Nanobody substitutions on a periplasmic mercuric transport protein

The target is the mercuric transport protein periplasmic component from Candidatus Thioglobus sp., whose sequence may be one domain of the whole protein: MLCMMLLVGGSAVALEKLKMVSLAVPTMNCAMCPITVSKSLMNIPGVQIVDAQLEEGIVQVSFNDQVTGIDAMTYATKMAGYPSYLIKE

The starting binder is a nanobody, with residues numbered sequentially along the chain shown: QVQLQESGGGLVQAGGSLRLSCKASGITISNYLMTWYRQAPGKERELVALISTSGKAYTVDSVKGRFTISRDNVQNTVYLEMNNLKPEDTAVYYCNAVRPGYGLDYWGQGTQVTVSS

The predicted pose of the binder on its target:
Amino acid sequence: MLCMMLLVGGSAVALEKLKMVSLAVPTMNCAMCPITVSKSLMNIPGVQIVDAQLEEGIVQVSFNDQVTGIDAMTYATKMAGYPSYLIKE
Amino acid sequence: QVQLQESGGGLVQAGGSLRLSCKASGITISNYLMTWYRQAPGKERELVALISTSGKAYTVDSVKGRFTISRDNVQNTVYLEMNNLKPEDTAVYYCNAVRPGYGLDYWGQGTQVTVSS
Repeated sequence: MLCMMLLVGGSAVALEKLKMVSLAVPTMNCAMCPITVSKSLMNIPGVQIVDAQLEEGIVQVSFNDQVTGIDAMTYATKMAGYPSYLIKE
Repeated sequence: QVQLQESGGGLVQAGGSLRLSCKASGITISNYLMTWYRQAPGKERELVALISTSGKAYTVDSVKGRFTISRDNVQNTVYLEMNNLKPEDTAVYYCNAVRPGYGLDYWGQGTQVTVSS
């Protein structure tokens, strides 16, 4: 349920601009590692959804590319102790 | 005891190809996140490609379309096929195995790849 889905005054436009990327975080080898990585990303203004997949070694990030970008995300995970890399299939 | 043994490195001219192998013993690679890293002199070690426990393969943008990671669970070996090699690909290439959730992390000794212009 999107509480900001009242399509008045352009509010819905911002929700349509979310982008999704995958970051490799191969150092996530412990049970708590995905939590630390997720918190480091959720602290970034513009990051909306973080799905850290321990078994796959990746984290998927949905974000507003008008507010933040890949460099902020990889910096945040690196400073949390988990260097990350933008990856493509 | 666990060992990751890289092979297949060497000297190649720009535009050439190499296939790196990482033969594992003491572990079953299908349970591990398998990753290729590289390190050029004076630079930090960086990820090149990974293949997840589900078998899904990923590469960094700088090698996409040129490098392919794959694995053979029967031979317990991971490969990195490197095509259209460039001088900036010159580095020691390392194989890494991580068992998600178990805190297990293993490294090979590395294999040198040198790309001449």

Nobody has measured binding here; the structures and the effects described are all computed by a structure prediction model.

1. What happens when T53S in CDR2 is combined with Y102R in CDR3? Predicted affinity is about the same, so the starting design remains the baseline. The binder's Thr53 hydrogen-bonds through its side chain to the backbone of target Glu55, and Ser53 has no steady contact in its place. Tyr102 meets target Asn29 through a backbone-to-backbone hydrogen bond, and Arg102 keeps it. That bond doesn't depend on the side chain, which may be why so large a change in size and charge at 102 costs little.

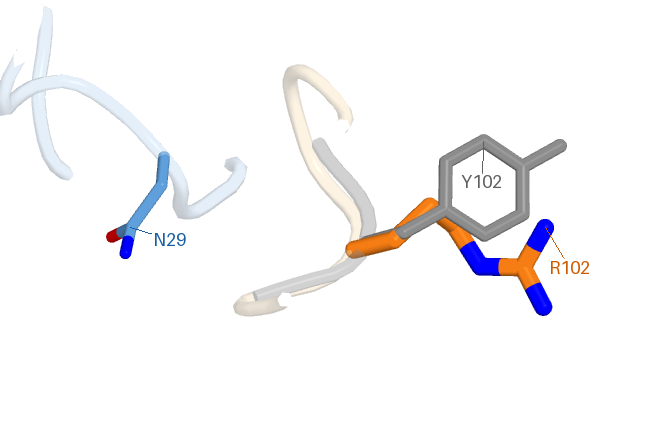
Close-up of Y102R, with the old side chain in gray, the new one in orange and target residue Asn29 in blue. Here and below, any dashes link polar atoms that lie close in one sampled model; the text goes by what most predictions agree on, which may be fewer bonds.

2. How does the nanobody respond to V98I and L104I, both in CDR3? The pair is predicted to strengthen binding, and it becomes the new baseline. Val98 rests against target Asn29, whereas Ile98 settles on target Pro26. Position 104 has no steady contact as leucine and only grazes Asn29 as isoleucine. Nearby, the binder's Leu33 moves from Pro26 to target Glu56, and Tyr37 now reaches Pro26. The extra carbon of Ile98 may fill space beside the proline, but the two substitutions come together and their shares can't be separated.

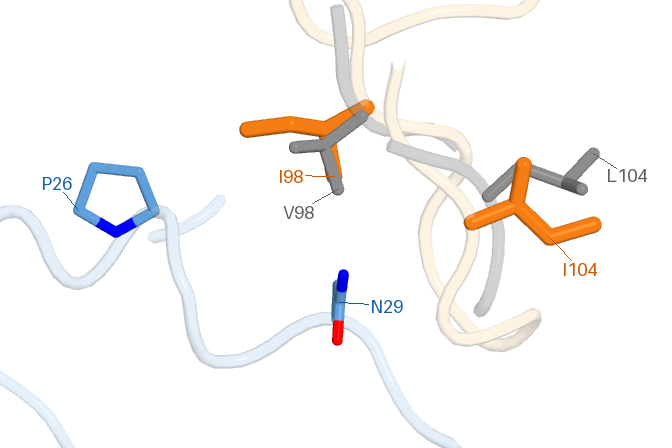
Close-up of V98I and L104I beside target residues Pro26 and Asn29.

3. Can the loops take N31R in CDR1 along with P100V in CDR3? Predicted binding is far weaker, and the baseline stays as it is. Residue 31 has no steady target contact as either asparagine or arginine. Pro100 lies against target Leu54 and Glu55, while Val100 keeps only Leu54, and Leu33 loses its contact with Glu56. The smaller contact area at 100 is a plausible part of the loss, though the paired design can't show how much belongs to each substitution.

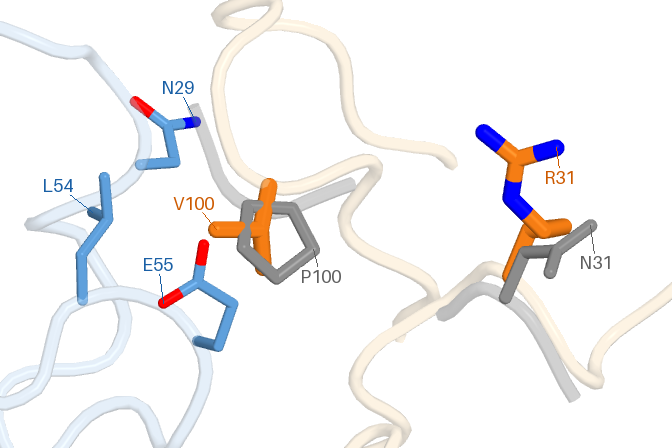
Close-up of P100V and N31R, with target residues Asn29, Leu54 and Glu55.

4. What does Y58R do in CDR2, where the tyrosine lies over target Ile58, Ile87 and Glu89? Here the predicted effect is positive, and Arg58 is carried forward in the new baseline. The arginine still covers both isoleucines, gives up its contact with Glu89 and forms a salt bridge with target Glu56. Around it, Leu50 gains contact with target Ala24, Val60 with target Tyr85, and the backbone of Asp61 pairs with that of target Leu86. A likely reason is charge: a positive side chain suits an acidic patch, and arginine is long enough to cover the isoleucines too.

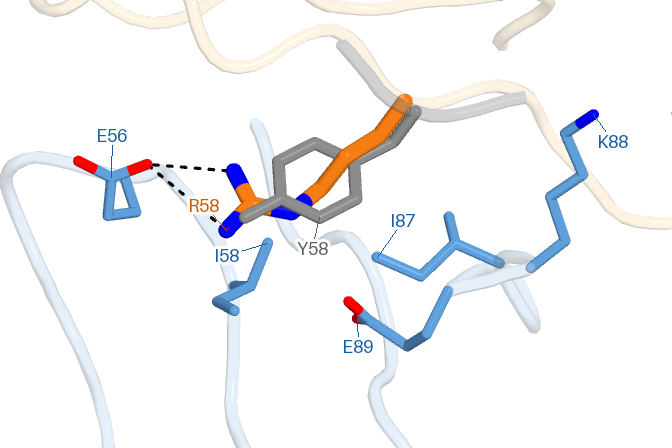
Close-up of Y58R, with target residues Glu56, Ile58, Ile87, Lys88 and Glu89.

5. If positive charge is useful here, does it matter which residue carries it, as in K56R with R58K, both in CDR2? The swap is predicted to weaken binding by a large margin, so it is not kept. Residue 56 makes only slight contact with target Glu56 and Glu89 before and after. Lys58 stays against Ile58 and Ile87 and touches Glu89, but the salt bridge with Glu56 is gone, as is Tyr37's contact with Pro26. Charge alone seems not to be enough at 58, although the companion substitution may share the blame.

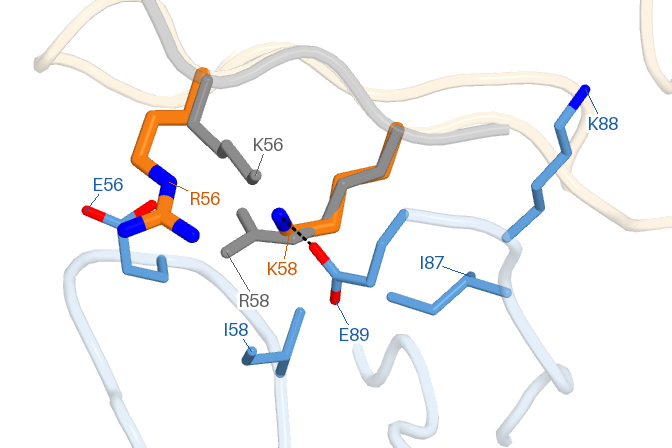
Close-up of R58K and K56R, with target residues Glu56, Ile58, Ile87, Lys88 and Glu89.

6. What if the CDR3 proline that rests on target Leu54 and Glu55 loses its side chain altogether, as in P100G? Predicted affinity is far lower, and the baseline is unchanged. Gly100 makes only faint contact with target Met28, Asn29 and Leu54, and Tyr37 no longer reaches Pro26. Glycine has no side chain to cover Leu54, which probably accounts for much of the loss. Its added backbone flexibility could also matter.

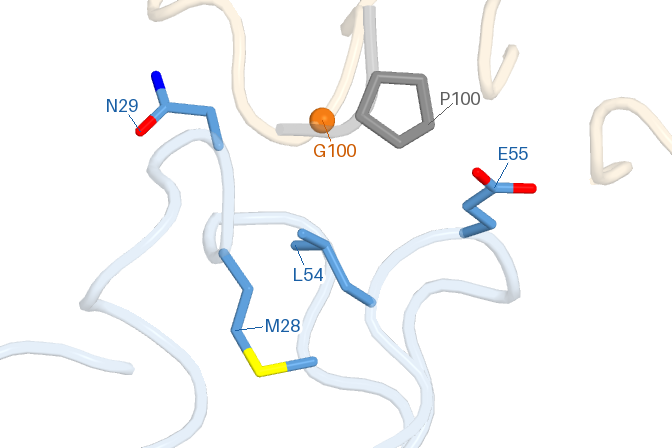
Close-up of P100G, with target residues Met28, Asn29, Leu54 and Glu55.

7. Would a shorter ring do the work of the CDR2 arginine, as in R58H? Predicted binding is weaker, so Arg58 stays in the baseline. Arg58 forms a salt bridge with target Glu56 and lies along Ile58 and Ile87, while His58 keeps only Ile87. Leu50 also shifts from Ala24 to target Gly57. Histidine is shorter and usually carries little charge near neutral pH, which fits the loss of the salt bridge.

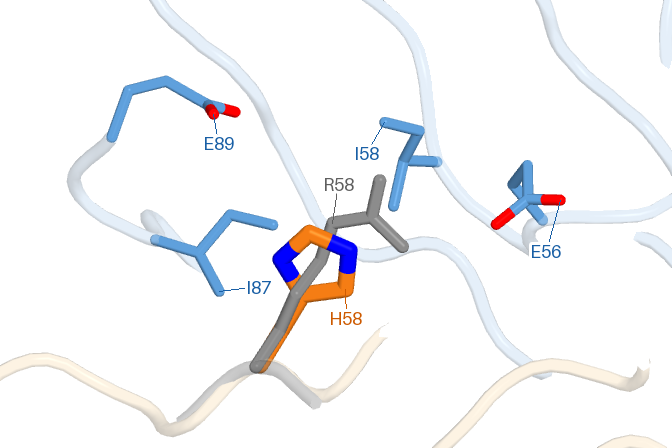
Close-up of R58H, with target residues Glu56, Ile58, Ile87 and Glu89.

8. Is there room for a methyl group at the CDR3 glycine that meets Asn29, as in G103A? The model sees no real difference, and the baseline is retained. Gly103 pairs with target Asn29 backbone to backbone, and Ala103 does exactly the same. The added group is small, and it apparently fits without disturbing that pairing.

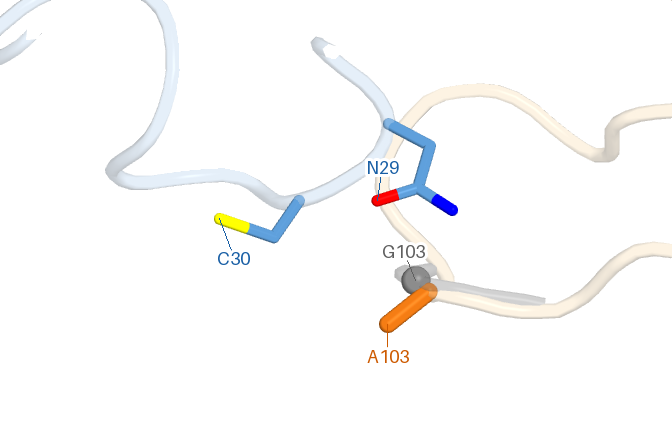
Close-up of G103A, with target residues Asn29 and Cys30.

9. Does the lysine at the edge of CDR2 matter, given how lightly it touches the target, when it is cut back by K56A? It seems to: predicted affinity is lower, and the lysine stays. Lys56 makes marginal contact with target Glu56 and Glu89, and Ala56 keeps only a trace of the first. The change in contact is small, so the loss may come from removing a positive charge near two acidic residues.

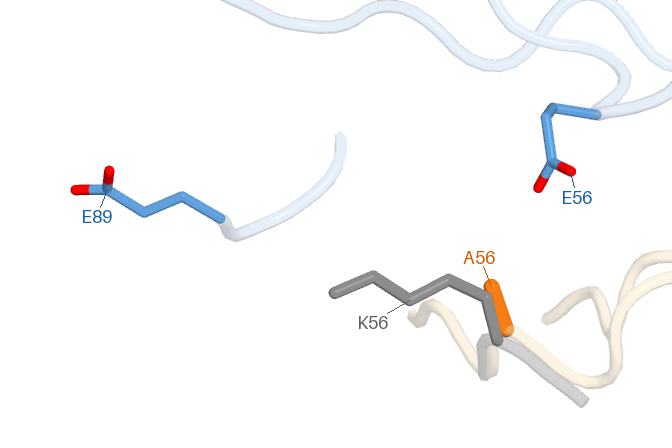
Close-up of K56A, with target residues Glu56 and Glu89.

10. What does a long, flexible side chain do at the tip of CDR3, as in P100M? It is predicted to strengthen binding, and Met100 joins the new baseline. Pro100 sits on target Leu54 and Glu55, whereas Met100 keeps Leu54 and exchanges Glu55 for Asn29. Tyr37 loses its contact with Pro26, so that contact is evidently not essential to a better prediction. Methionine's greater length and nonpolar character plausibly suit the surface around Leu54.

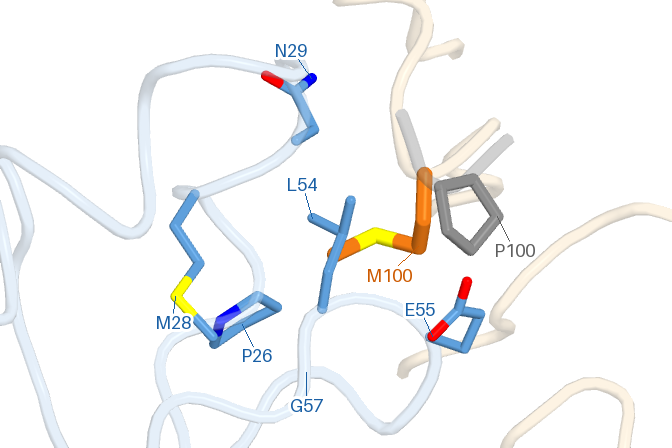
Close-up of P100M, with target residues Pro26, Met28, Asn29, Leu54, Glu55 and Gly57.

11. What follows from R58Y in CDR2 together with I98V in CDR3, which put back the starting residues at both positions? The predicted effect is strongly negative, and the baseline holds. Arg58 now has salt bridges with both target Glu56 and Glu89, and Tyr58 keeps contact with Glu89 and the two isoleucines but has neither bridge. Val98 stays on Asn29 and loses Pro26. Leu33, Leu50 and Val60 also lose their contacts with Glu56, Ala24 and Tyr85. Lost charge pairing and a smaller side chain at 98 both fit the result, but this step doesn't separate them.

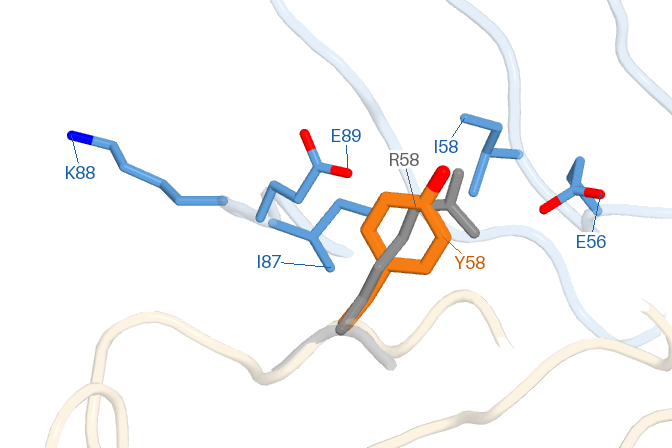
Close-up of R58Y, with target residues Glu56, Ile58, Ile87, Lys88 and Glu89.

12. Does the hydroxyl of the CDR3 tyrosine contribute anything, as tested by Y102F? Predicted binding is essentially unchanged, and the baseline keeps its tyrosine. The contact with target Asn29 is a hydrogen bond between backbones, present with either residue. Phenylalanine lacks only the hydroxyl, so that group appears to be dispensable here.

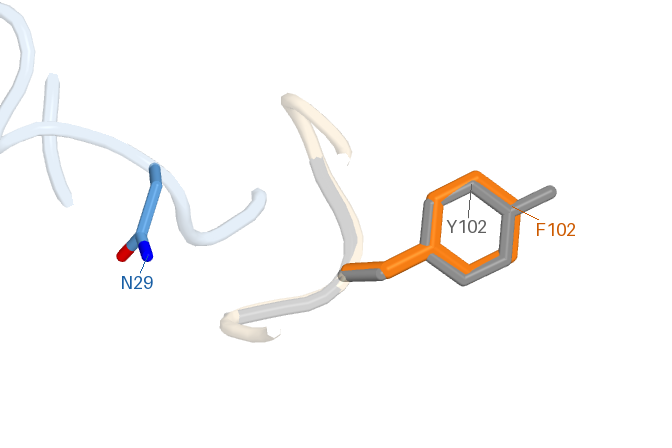
Close-up of Y102F, with target residue Asn29.

13. Can the glycine at 103 in CDR3 accept a small polar side chain, as in G103S? It can, but without benefit: predicted affinity stays level and the baseline is not replaced. Ser103 keeps the backbone pairing with target Asn29, and Thr59 of the binder gains a backbone hydrogen bond with target Lys88. That extra bond brings no predicted gain. Serine is small, which probably explains why it is tolerated.

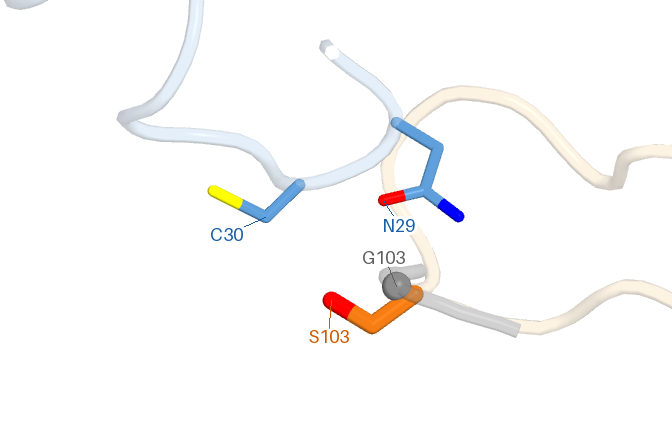
Close-up of G103S, with target residues Asn29 and Cys30.

14. Is isoleucine special at position 98 in CDR3, or will another nonpolar residue serve, as in I98M? The substitution is predicted to weaken binding greatly, so Ile98 remains. Ile98 touches both target Pro26 and Asn29, and Met98 keeps only Asn29. Leu33 swings from Glu56 to Pro26. Both side chains are nonpolar, so the difference more likely lies in shape, with the slimmer, more flexible methionine filling the spot by Pro26 less well.

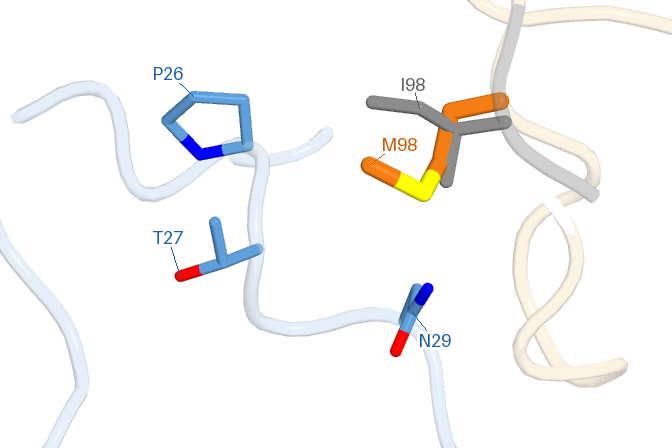
Close-up of I98M, with target residues Pro26, Thr27 and Asn29.

15. What comes of a bulkier residue in CDR2 through L50F, joined by D105S in CDR3? Predicted binding is much weaker, and the baseline stands. Phe50 actually gains contacts, touching target Ile58 and Ile87 as well as Ala24, while residue 105 only brushes Asn29 in either form. Elsewhere, Leu33 loses Glu56 and Asp61 loses its contact with the side of Leu86. The aromatic bulk may displace its neighbors, but the contacts don't settle the matter, and D105S could also contribute.

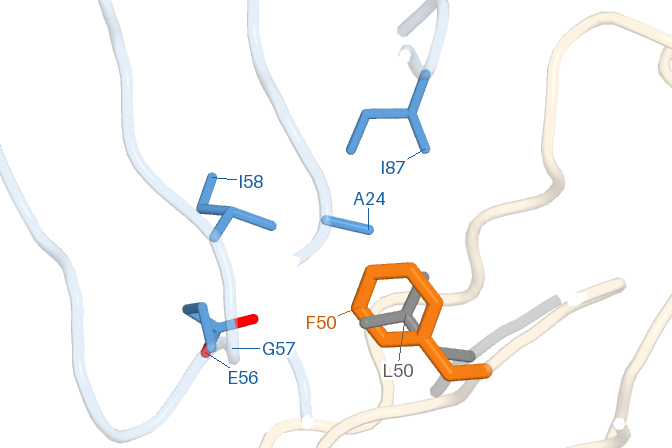
Close-up of L50F, with target residues Ala24, Glu56, Gly57, Ile58 and Ile87.

16. What if both CDR3 glycines that pair with Asn29 gain larger side chains, through G101N and G103V? Predicted affinity drops sharply, and neither substitution is kept. Both backbone bonds to target Asn29 survive. Asn101 even adds a side-chain hydrogen bond to the backbone of target Ala31, Val103 touches target Cys30, and Thr59 pairs with the backbone of Lys88. Leu33, however, trades Glu56 for Pro26. New contacts evidently don't guarantee a better prediction; added bulk in a tight loop is a possible cause, with the two positions unresolved.

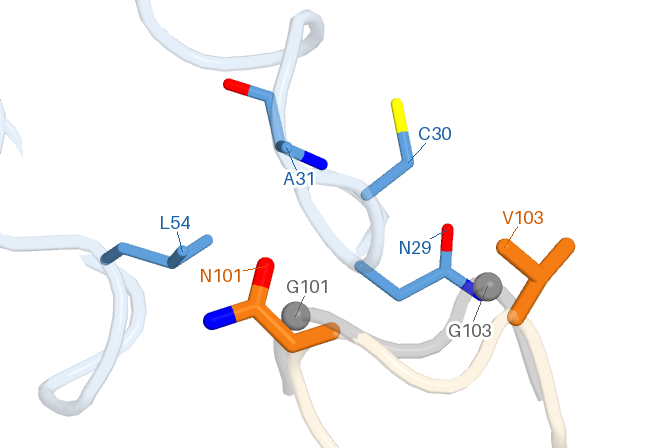
Close-up of G101N and G103V, with target residues Asn29, Cys30, Ala31 and Leu54.

17. How does CDR2 fare with A57P next to R58Y? The pair is predicted to weaken binding severely, so the baseline keeps Ala57 and Arg58. Ala57 only skims target Glu89, and Pro57 has no steady contact. Tyr58 makes a hydrogen bond to Glu56 and covers Ile58, Ile87 and Glu89, but both of arginine's salt bridges are lost. Leu50 slides from Ala24 to Gly57. A neutral tyrosine can't replace the charge pairing, though the rigid proline may do harm of its own.

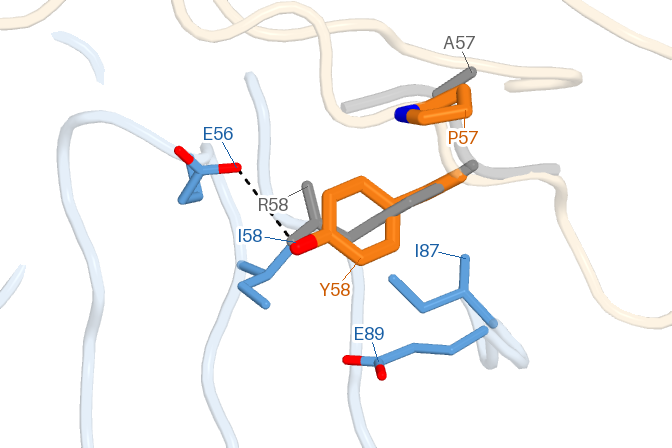
Close-up of R58Y and A57P, with target residues Glu56, Ile58, Ile87 and Glu89.

18. Could a polar ring replace the methionine at the tip of CDR3, as in M100H? Predicted binding is far weaker, and Met100 stays. His100 holds on to target Leu54 and touches Glu55, but gives up Asn29. Leu33 again leaves Glu56 for Pro26. Histidine is more polar and less flexible than methionine, which may make it a poorer cover for Leu54.

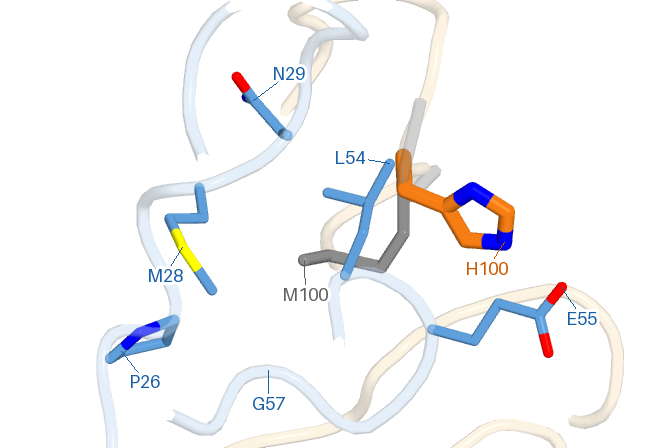
Close-up of M100H, with target residues Pro26, Met28, Asn29, Leu54, Glu55 and Gly57.

The best design overall is the baseline set at step 10, which carries V98I, L104I, Y58R and P100M and is predicted to bind far more strongly than the start: QVQLQESGGGLVQAGGSLRLSCKASGITISNYLMTWYRQAPGKERELVALISTSGKARTVDSVKGRFTISRDNVQNTVYLEMNNLKPEDTAVYYCNAIRMGYGIDYWGQGTQVTVSS

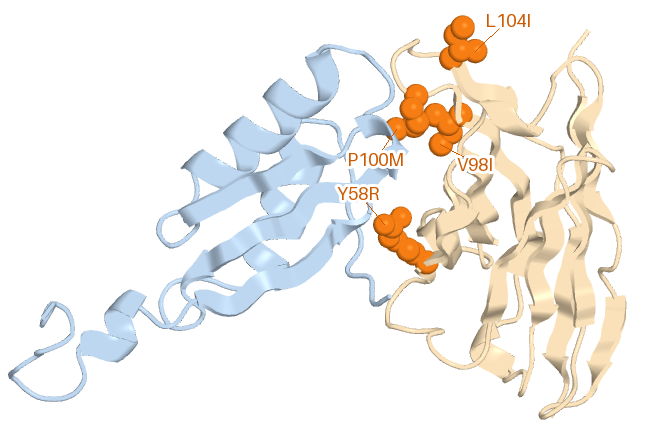
The whole final complex, with the target in pale blue, the binder in pale orange and the side chains that differ from the start as orange spheres.

What, then, does this target want from a binder? At position 58, the predictions favor arginine, which can pair with the acidic Glu56 and Glu89 while covering Ile58 and Ile87. Histidine is worse on its own, and lysine and tyrosine do badly in combinations. A lysine at 56 also helps, despite its slight contact.

At 100, the model prefers a long, nonpolar side chain over Leu54. Methionine beats proline, while glycine and histidine fall well short; valine does too, though alongside N31R. At 98, isoleucine against Pro26 and Asn29 looks best. Methionine is much worse, and the evidence against valine comes only from paired substitutions.

Residues 101 to 103 meet Asn29 through their backbones. Position 102 tolerates varied side chains, and 103 accepts alanine or serine, but larger groups at 101 and 103 together are best avoided. So is L50F with D105S, although the culprit is unclear. Other modelled contacts, such as Glu44 with Lys78, Leu47 with Pro26 and Tyr85, and Ser52 and Ser54 with Glu56, are never varied, so their importance is untested.

The broader lesson is to match charge to the acidic patch, fit nonpolar side chains to Pro26 and Leu54, and keep the loop by Asn29 slim. Counting new contacts is a poor guide, since several substitutions gain some and are still predicted to bind less well.